The target is a type II toxin-antitoxin system RelE/ParE family toxin from an unclassified Ottowia, possibly just one domain of it.

Target sequence: MNSYRVSLAPEAQDDLERLFDFALDAGDEAFAHRVIDTLETAFQLLRTLPYSCRKAANGALGPLWRELVIPVGSTGYVALFRIVPPEHVQILALRHQRESDYR

Starting binder sequence: MLLLRPILRRERARQAIRRNRRRIRNGEPSEGGPSIPELDAQEEALDEEAEQAEREYDAQVAAERAQ

The two are predicted to dock like this:
């Protein structure tokens, strides 16, 4: 089975930096780096099984627009991505699932 | 595999370049800070690094697909 090429669009790269800064402010440097590592680990699913993730907007954008939900304790992160045939996944945005996880 | 820490480092560096450009554009004093040509060179170096990292990642994916 071939691996998908996974990339972050410019907006998602900005989101990554923003999420890192928020984690740094809410905790410390060690915590902020653990968030990055958690995202990196979660993105490995997109290399092989991007179609296993739920469709974005309940399918309103079609079958190629997906979301990866990344639980962390009582909260988590969501990565919006699109599948670009034949073997490319483009991550378009990253966000917190809920604002209350800022502790 | 896709590595996020190099991406993060480059994005943080780009944000620092943007802040410095804004301070210069606004006429704010910046003793010892980088000039516009130095900021241009820093940004070009980050772009070159990102392009090289992408080539290395693409080669890794191609090698995985050939197995």
């Amino acid at each position: 089975m071939n691996s998908y090429r996974v990339s972050l669009a410019p907006e998602a790269q900005d989101d990554l930096e923003r999420l890192f800064d928020f984690a740094l402010d809410a905790g410390d440097e060690a915590f902020a780096h653990r968030v990055i590592d958690t995202l990196e680990t979660a993105f490995q699913l997109l290399r092989t099984l991007p179609y296993s993730c739920r469709k974005a907007a309940n399918g309103a954008l079609g079958p190629l627009w997906r979301e990866l939900v990344i639980p962390v304790g009582s909260t988590g992160y969501v990565a919006l991505f699109r599948i670009v045939p034949p073997e490319h996944v483009q991550i378009l945005a990253l966000r917190h699932q809920r604002e209350s996880d800022y502790r | 595999m896709l590595l996020l820490r190099p991406i993060l480092r480059r994005e943080r560096a780009r944000q620092a370049i943007r802040r410095n450009r804004r301070r210069i554009r606004n006429g704010e004093p910046s003793e010892g800070g980088p000039s516009i040509p130095e900021l241009d060179a820093q940004e070009e170096a980050l772009d070159e690094e990102a392009e090289q990292a992408e080539r290395e990642y693409d080669a890794q994916v191609a090698a995985e697909r050939a197995q």

All structures and binding effects described here are computed predictions, not laboratory measurements.

## Step 1: L3K+Q15R

L3K+Q15R is predicted to boost binding and becomes the baseline. Binder residue 3 only grazes the target's Glu40, whether leucine or lysine. In the binder's first helix, Gln15 rests against target Glu17, and Arg15 keeps that contact while adding salt bridges to Glu17 and Asp21. A positive charge beside this acidic patch is the likelier source of the gain, though neither mutation is tried alone.

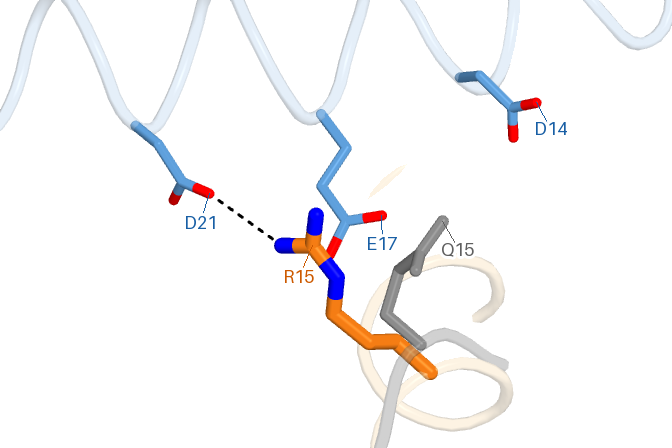
Q15R near target Asp14, Glu17 and Asp21, with the old side chain in gray, the new one in orange and target residues in blue. Each close-up shows one of several predicted models, with close polar atoms joined by dashes; the text counts only contacts that most of the models share.

## Step 2: M1F

With M1F, predicted affinity falls, so methionine stays. At the binder's N-terminus, Met1 lies against the target's Glu40 and Gln44, while Phe1 leaves both for Arg47. A rigid ring may follow this polar helix surface less well than a flexible chain does.

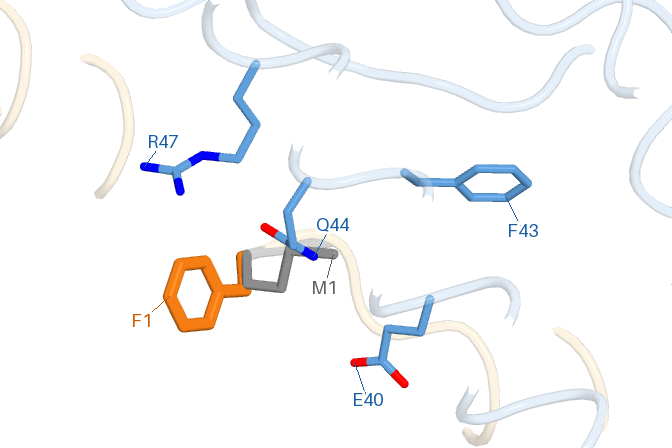
M1F with target Glu40, Phe43, Gln44 and Arg47.

## Step 3: L4K

L4K is predicted to destabilize the complex severely and is discarded. Leu4, at the start of the binder's first helix, nestles among the target's Leu8, Leu16, Ile36, Leu39, Glu40 and Phe43, with a backbone hydrogen bond to Glu40. The lysine variant cannot be placed reliably on the target, probably because burying a charge in such a hydrophobic pocket is costly.

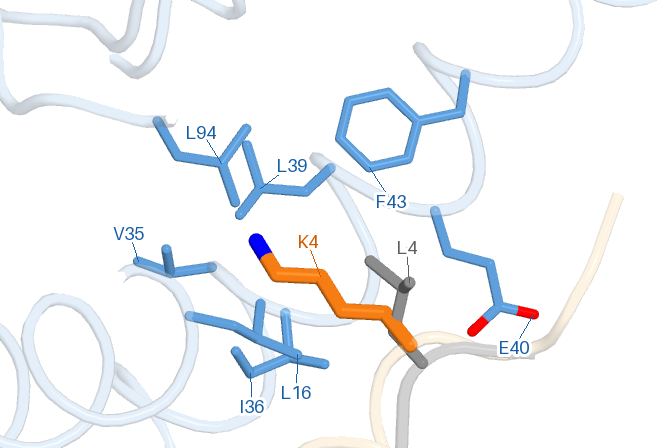
L4K laid onto the earlier design's pose, with target Leu16, Ile36, Leu39, Glu40 and Phe43.

## Step 4: L4I

The L4I variant is expected to be a weaker binder, and leucine remains. Isoleucine keeps the backbone hydrogen bond and most of the pocket but loses the target's Leu8. A new hydrogen bond from binder Arg5 to target His33 does not make up the difference. Since isoleucine branches closer to the backbone, the pocket seems to select for shape as well as hydrophobicity.

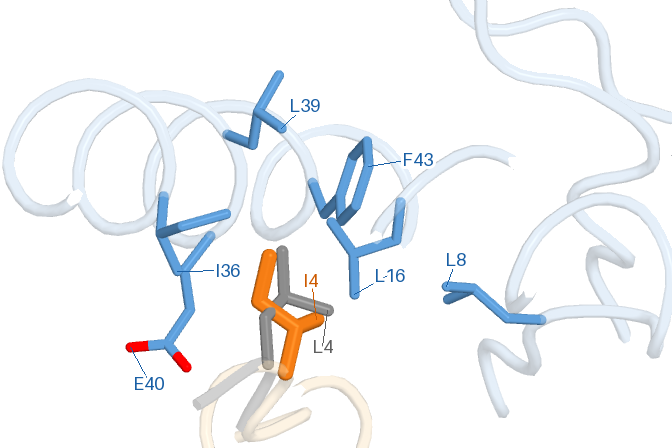
L4I among target Leu8, Leu16, Ile36, Leu39, Glu40 and Phe43.

## Step 5: D58F

D58F is predicted to impair binding and is dropped. Asp58, in the binder's second helix, forms a salt bridge with Arg5 on a target strand. Phenylalanine leans on that arginine, as binder Val61 now does, but cannot balance its charge. Binder Glu54 also loses its bridge to it, and binder Arg65 its hydrogen bond to the target's Glu87 backbone. Nonpolar contact looks like a poor trade for these polar links.

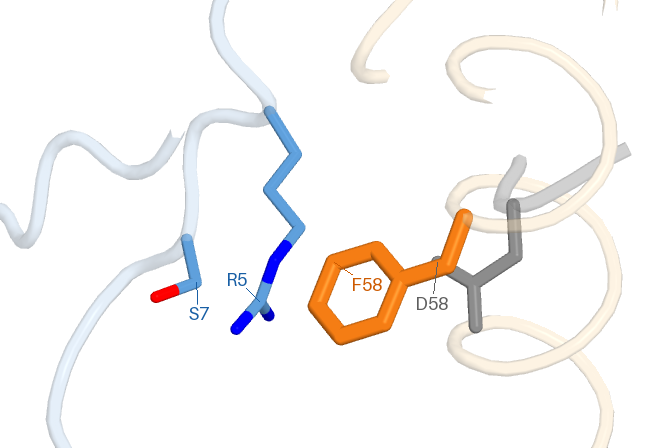
D58F beside target Arg5 and Ser7.

## Step 6: E54Y

Predicted affinity falls with E54Y, leaving the baseline unchanged. Glu54, one helical turn from Asp58 in the binder, also pairs with the target's Arg5. Tyrosine gives this up for a hydrogen bond to target Gln13, and binder Met1 slips off target Glu40. The new bond apparently cannot replace the charge pair.

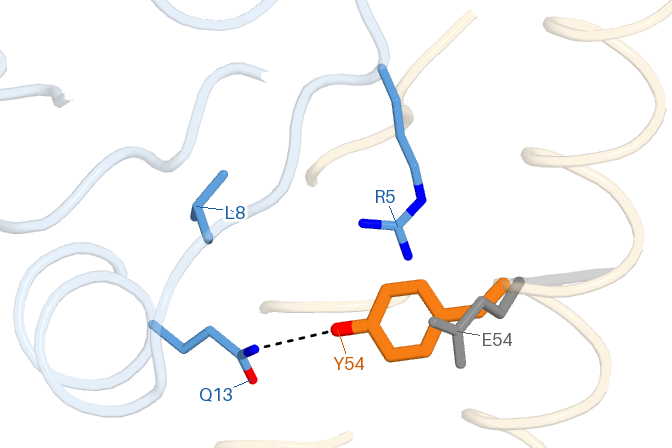
E54Y with target Arg5, Leu8 and Gln13.

## Step 7: E54S

E54S is predicted to diminish binding and is set aside. The short serine loses the salt bridge to target Arg5 and finds no lasting partner. With both a large and a small neutral residue faring worse at binder position 54, the missing negative charge is the simplest explanation.

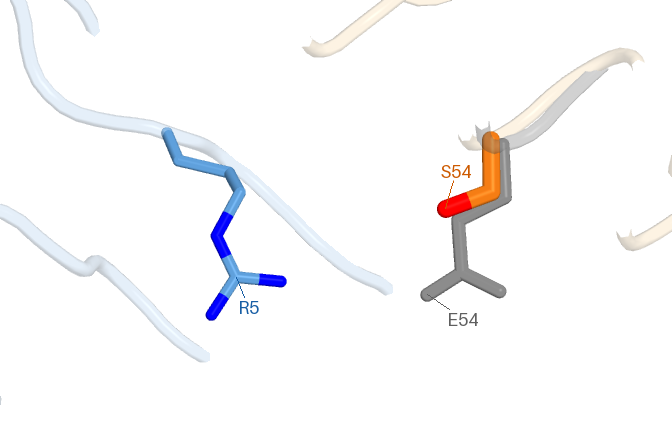
E54S and the target's Arg5.

## Step 8: E11L

E11L is predicted to stabilize the complex and joins the baseline. Glu11, in the binder's first helix, touches the target's Gln13 but sits close to the similarly charged Asp14. Leucine keeps the Gln13 contact and presumably relieves the repulsion.

Nearby contacts shift too. Binder Ile7 moves from target Gln13 to target Leu8, which binder Leu4 releases, and the binder's own Leu8 loses target Leu16.

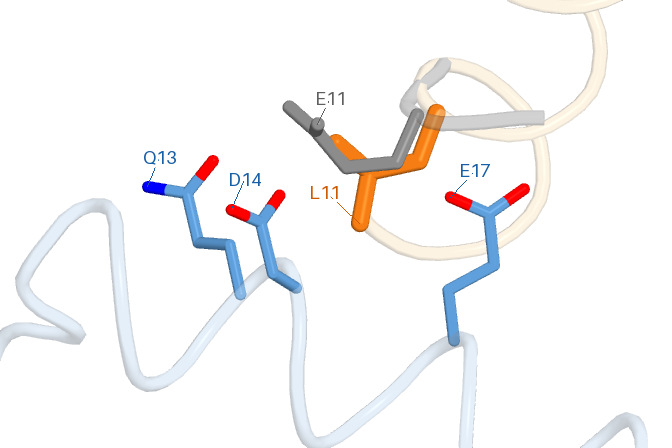
E11L near target Gln13, Asp14 and Glu17.

## Step 9: E64A

E64A is predicted to impair binding and is not kept. Near the end of the binder's second helix, Glu64 makes a hydrogen bond to target Ser3 and a salt bridge to target Arg47. Alanine can form neither and only brushes the target's Met1 and Ser3, so either lost link could account for the decline.

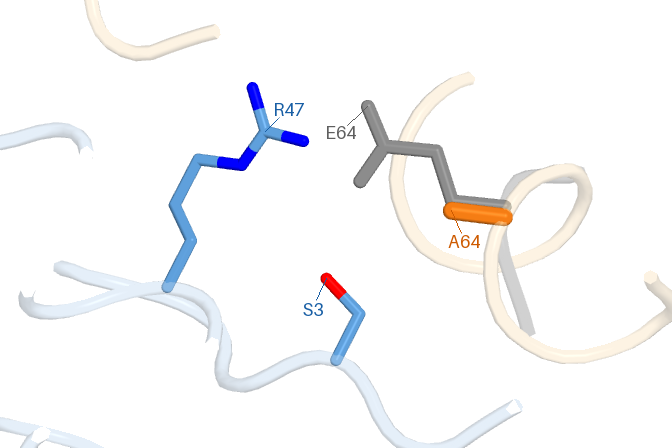
E64A with target Ser3 and Arg47.

## Step 10: L2H

With L2H, predicted affinity falls sharply, and leucine stays. Leu2, in the binder's opening loop, sits against Val6 on the target strand, whereas histidine hardly reaches Val6 or the neighboring Arg5. Binder Met1 shifts from target Glu40 toward Val6 and Phe43, and binder Leu4 replaces Ile7 against target Leu8. This nonpolar spot seems poorly suited to a polar ring.

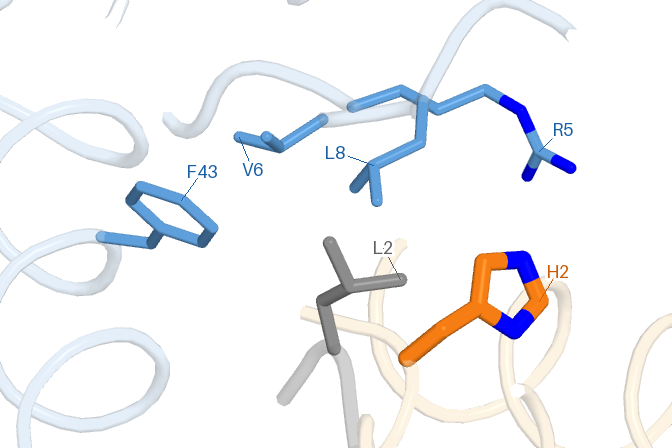
L2H with target Arg5, Val6, Leu8 and Phe43.

## Step 11: M1V+Y57F

M1V+Y57F is expected to give a much weaker binder, and neither mutation is kept. Val1 gives up methionine's hold on target Glu40 and Gln44, merely skimming Gln44 and Arg47. In the binder's second helix, Phe57 lies against target Arg5 and Val6 but lacks the hydroxyl with which Tyr57 bonds to the Val6 backbone. Binder Glu64 also loses its hydrogen bond to target Ser3. Either mutation, or both, could be responsible.

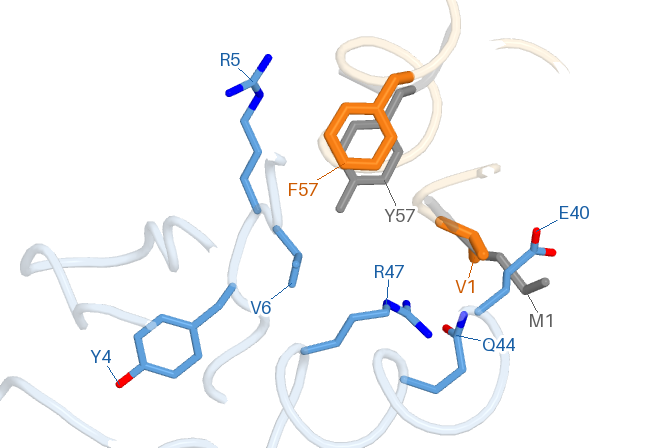
M1V+Y57F with target Arg5, Val6, Glu40, Gln44 and Arg47.

## Step 12: L11Y+R12N

L11Y+R12N is predicted to diminish binding greatly, so the baseline holds. Tyr11 keeps target Gln13 and adds Glu17 and Asp14, hydrogen bonding to the latter. Asn12, however, only grazes Glu17, where Arg12 lay against target Glu17 and Phe20 and paired with Asp21. Binder Arg15 loses its bridge to Asp21 as well. Leaving that aspartate without these partners may hurt, but the two mutations cannot be separated here.

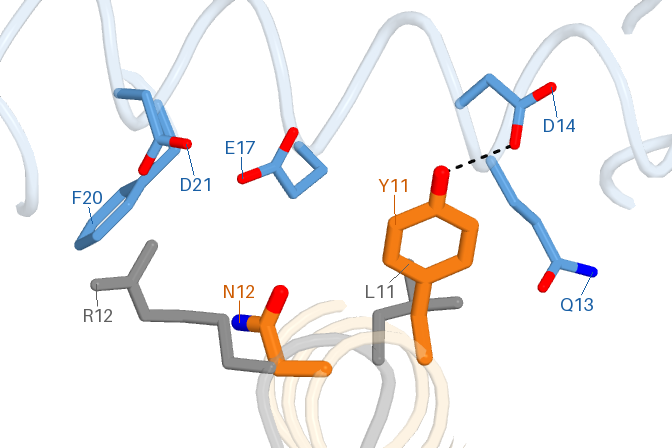
L11Y+R12N with target Gln13, Asp14, Glu17, Phe20 and Asp21.

## Step 13: K3R

K3R leaves predicted affinity about the same, and lysine is retained. Both side chains are positive and make only glancing contact with the target's Glu40, so this binder loop position seems indifferent to the swap.

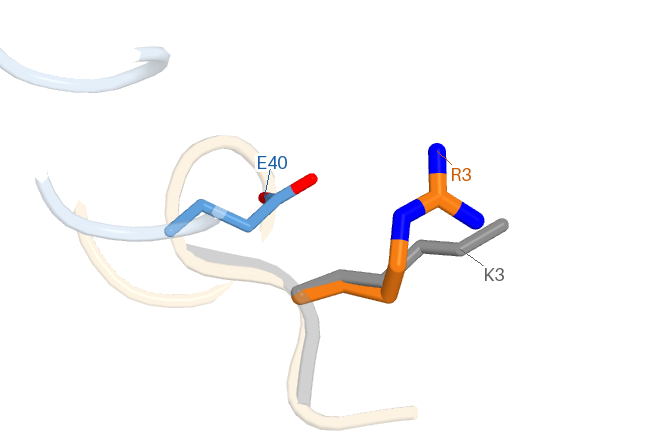
K3R beside target Glu40.

## Step 14: L8V

L8V is predicted to improve binding and enters the baseline. In the binder's first helix, Leu8 contacts the target's Glu17, Phe20 and Ile36. Valine keeps Phe20 and Ile36 and exchanges Glu17 for Leu16, while binder Leu11 picks up Glu17. The smaller side chain now has wholly hydrophobic partners and may let the helix settle more comfortably.

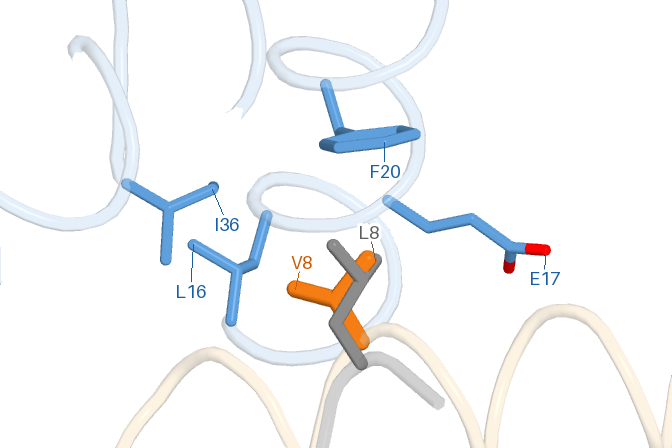
L8V among target Leu16, Glu17, Phe20 and Ile36.

## Step 15: L2I+R5H

L2I+R5H is predicted to destabilize the complex and is not carried forward. Ile2 keeps target Val6 and adds Phe43. At binder position 5, histidine retains target His33 and gains Ile36, but arginine's salt bridge to Asp37 becomes a hydrogen bond. Losing that charge pair is a plausible cause, although the isoleucine could also contribute.

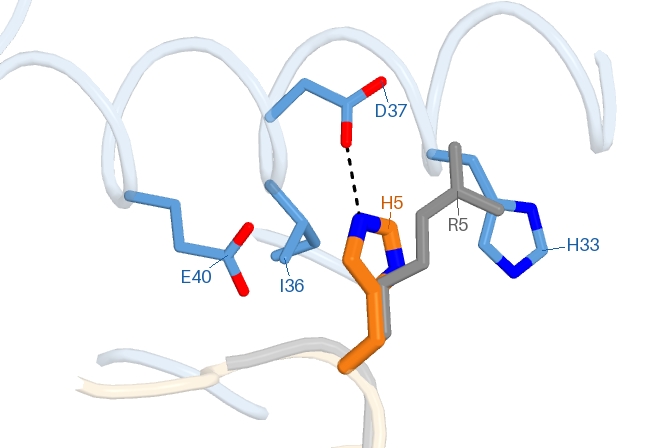
R5H with target His33, Ile36, Asp37 and Glu40.

## Step 16: R12V

Predicted binding is essentially unchanged by R12V, and arginine stays. Valine gives up target Glu17 and the salt bridge to Asp21 but still touches Phe20. That bridge thus looks dispensable, perhaps because binder Arg15 also pairs with Asp21. The loss in step 12 may instead reflect the missing Phe20 contact, the disturbance to Arg15 or the tyrosine.

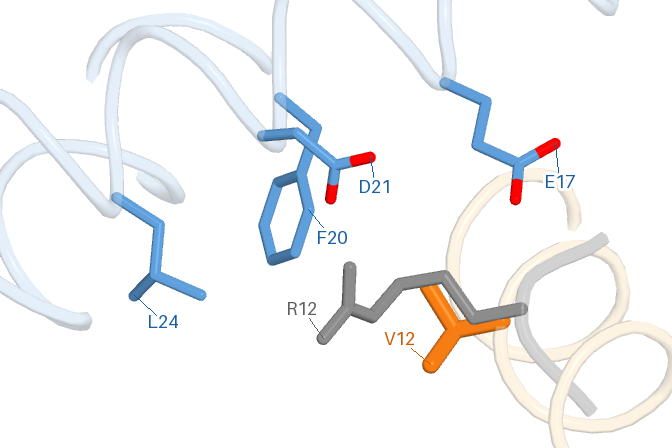
R12V with target Glu17, Phe20, Asp21 and Leu24.

## Step 17: M1F+Y57R

M1F+Y57R is predicted to impair binding severely, and both mutations are dropped. Phe1 keeps methionine's contact with target Gln44 and spreads onto Val6, Phe43 and Arg47. Arg57 preserves the hydrogen bond to the target's Val6 backbone but puts a positive charge beside target Arg5, where tyrosine's ring had rested. Repulsion probably contributes, though M1F alone was already unfavorable on an earlier baseline.

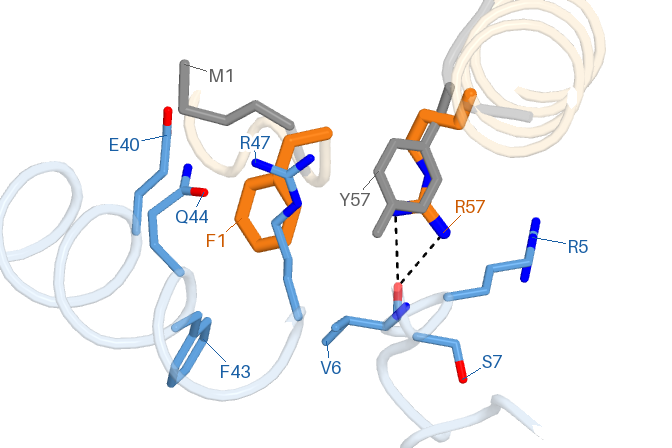
M1F+Y57R with target Arg5, Val6, Phe43, Gln44 and Arg47.

## Step 18: E64D

E64D makes little difference to predicted affinity, so glutamate remains. The shorter aspartate loses the hydrogen bond to target Ser3 but keeps the salt bridge to Arg47, and binder Val61 gains contact with target Arg5. Set beside the alanine of step 9, this suggests that the charge pair matters more than the hydrogen bond.

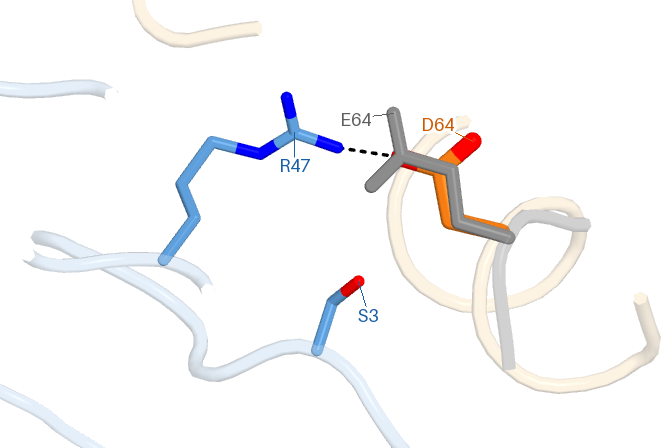
E64D with target Ser3 and Arg47.

## Step 19: L2D+Y57R

The L2D+Y57R variant is expected to be a far weaker binder and is discarded. Asp2 loses leucine's snug contact with target Val6, only brushing it and target Leu8. Arg57 again sits near the target's positive Arg5, this time without the hydrogen bond to Val6. A charge at a nonpolar site and a repulsive pairing could both do harm, and their shares are unknown.

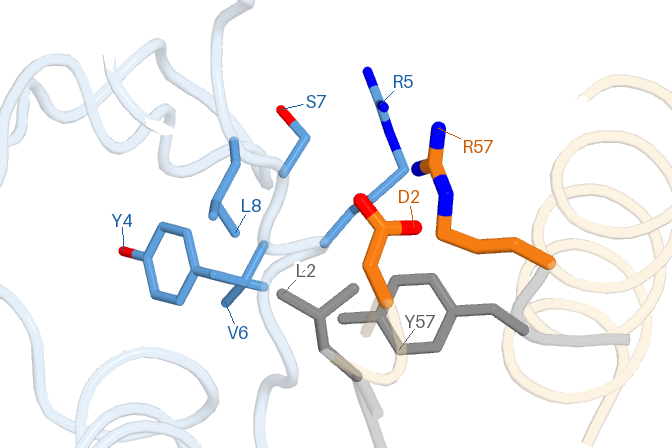
L2D+Y57R with target Arg5, Val6 and Leu8.

## What this target wants

The best design overall is the baseline from step 14, which carries L3K+L8V+E11L+Q15R and is predicted to bind far better than the start, with a confidently modelled interface.

Final binder sequence: MLKLRPIVRRLRARRAIRRNRRRIRNGEPSEGGPSIPELDAQEEALDEEAEQAEREYDAQVAAERAQ

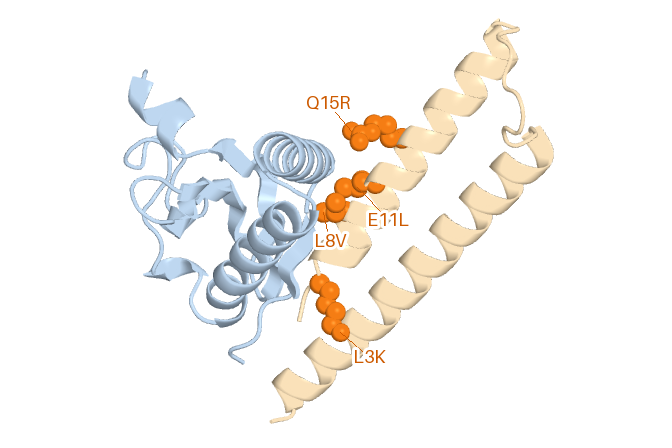
The final complex, with the target in pale blue, the binder in pale orange and the side chains that differ from the start as orange spheres.

The predictions favor a carefully fitted hydrophobic center. Binder position 4 prefers leucine in the pocket formed by target Leu16, Leu39 and Phe43, and position 8 prefers valine to leucine against Leu16, Phe20 and Ile36. In the binder's opening loop, Leu2 covers target Val6, and flexible Met1 does better than phenylalanine.

Around that center, they favor complementary charges. The binder's first helix does well with Arg15 facing target Glu17 and Asp21, and with neutral Leu11 near target Asp14. Binder Arg5, paired with target Asp37, also seems worth keeping, though it is never changed alone. The second helix needs acids, at 54 and 58 for target Arg5 and at 64 for target Arg47, where glutamate or aspartate serves. Binder Tyr57 offers a ring for target Arg5 and a hydroxyl for the Val6 backbone, but its support comes only from paired mutations.

There is some freedom at binder position 3, which takes lysine or arginine, and at 12, which takes arginine or valine. The predictions argue against polar or charged side chains at binder positions 2 and 4, against neutralizing the second helix's interface acids, and against placing like charges beside the target's Asp14 or, less certainly, its Arg5.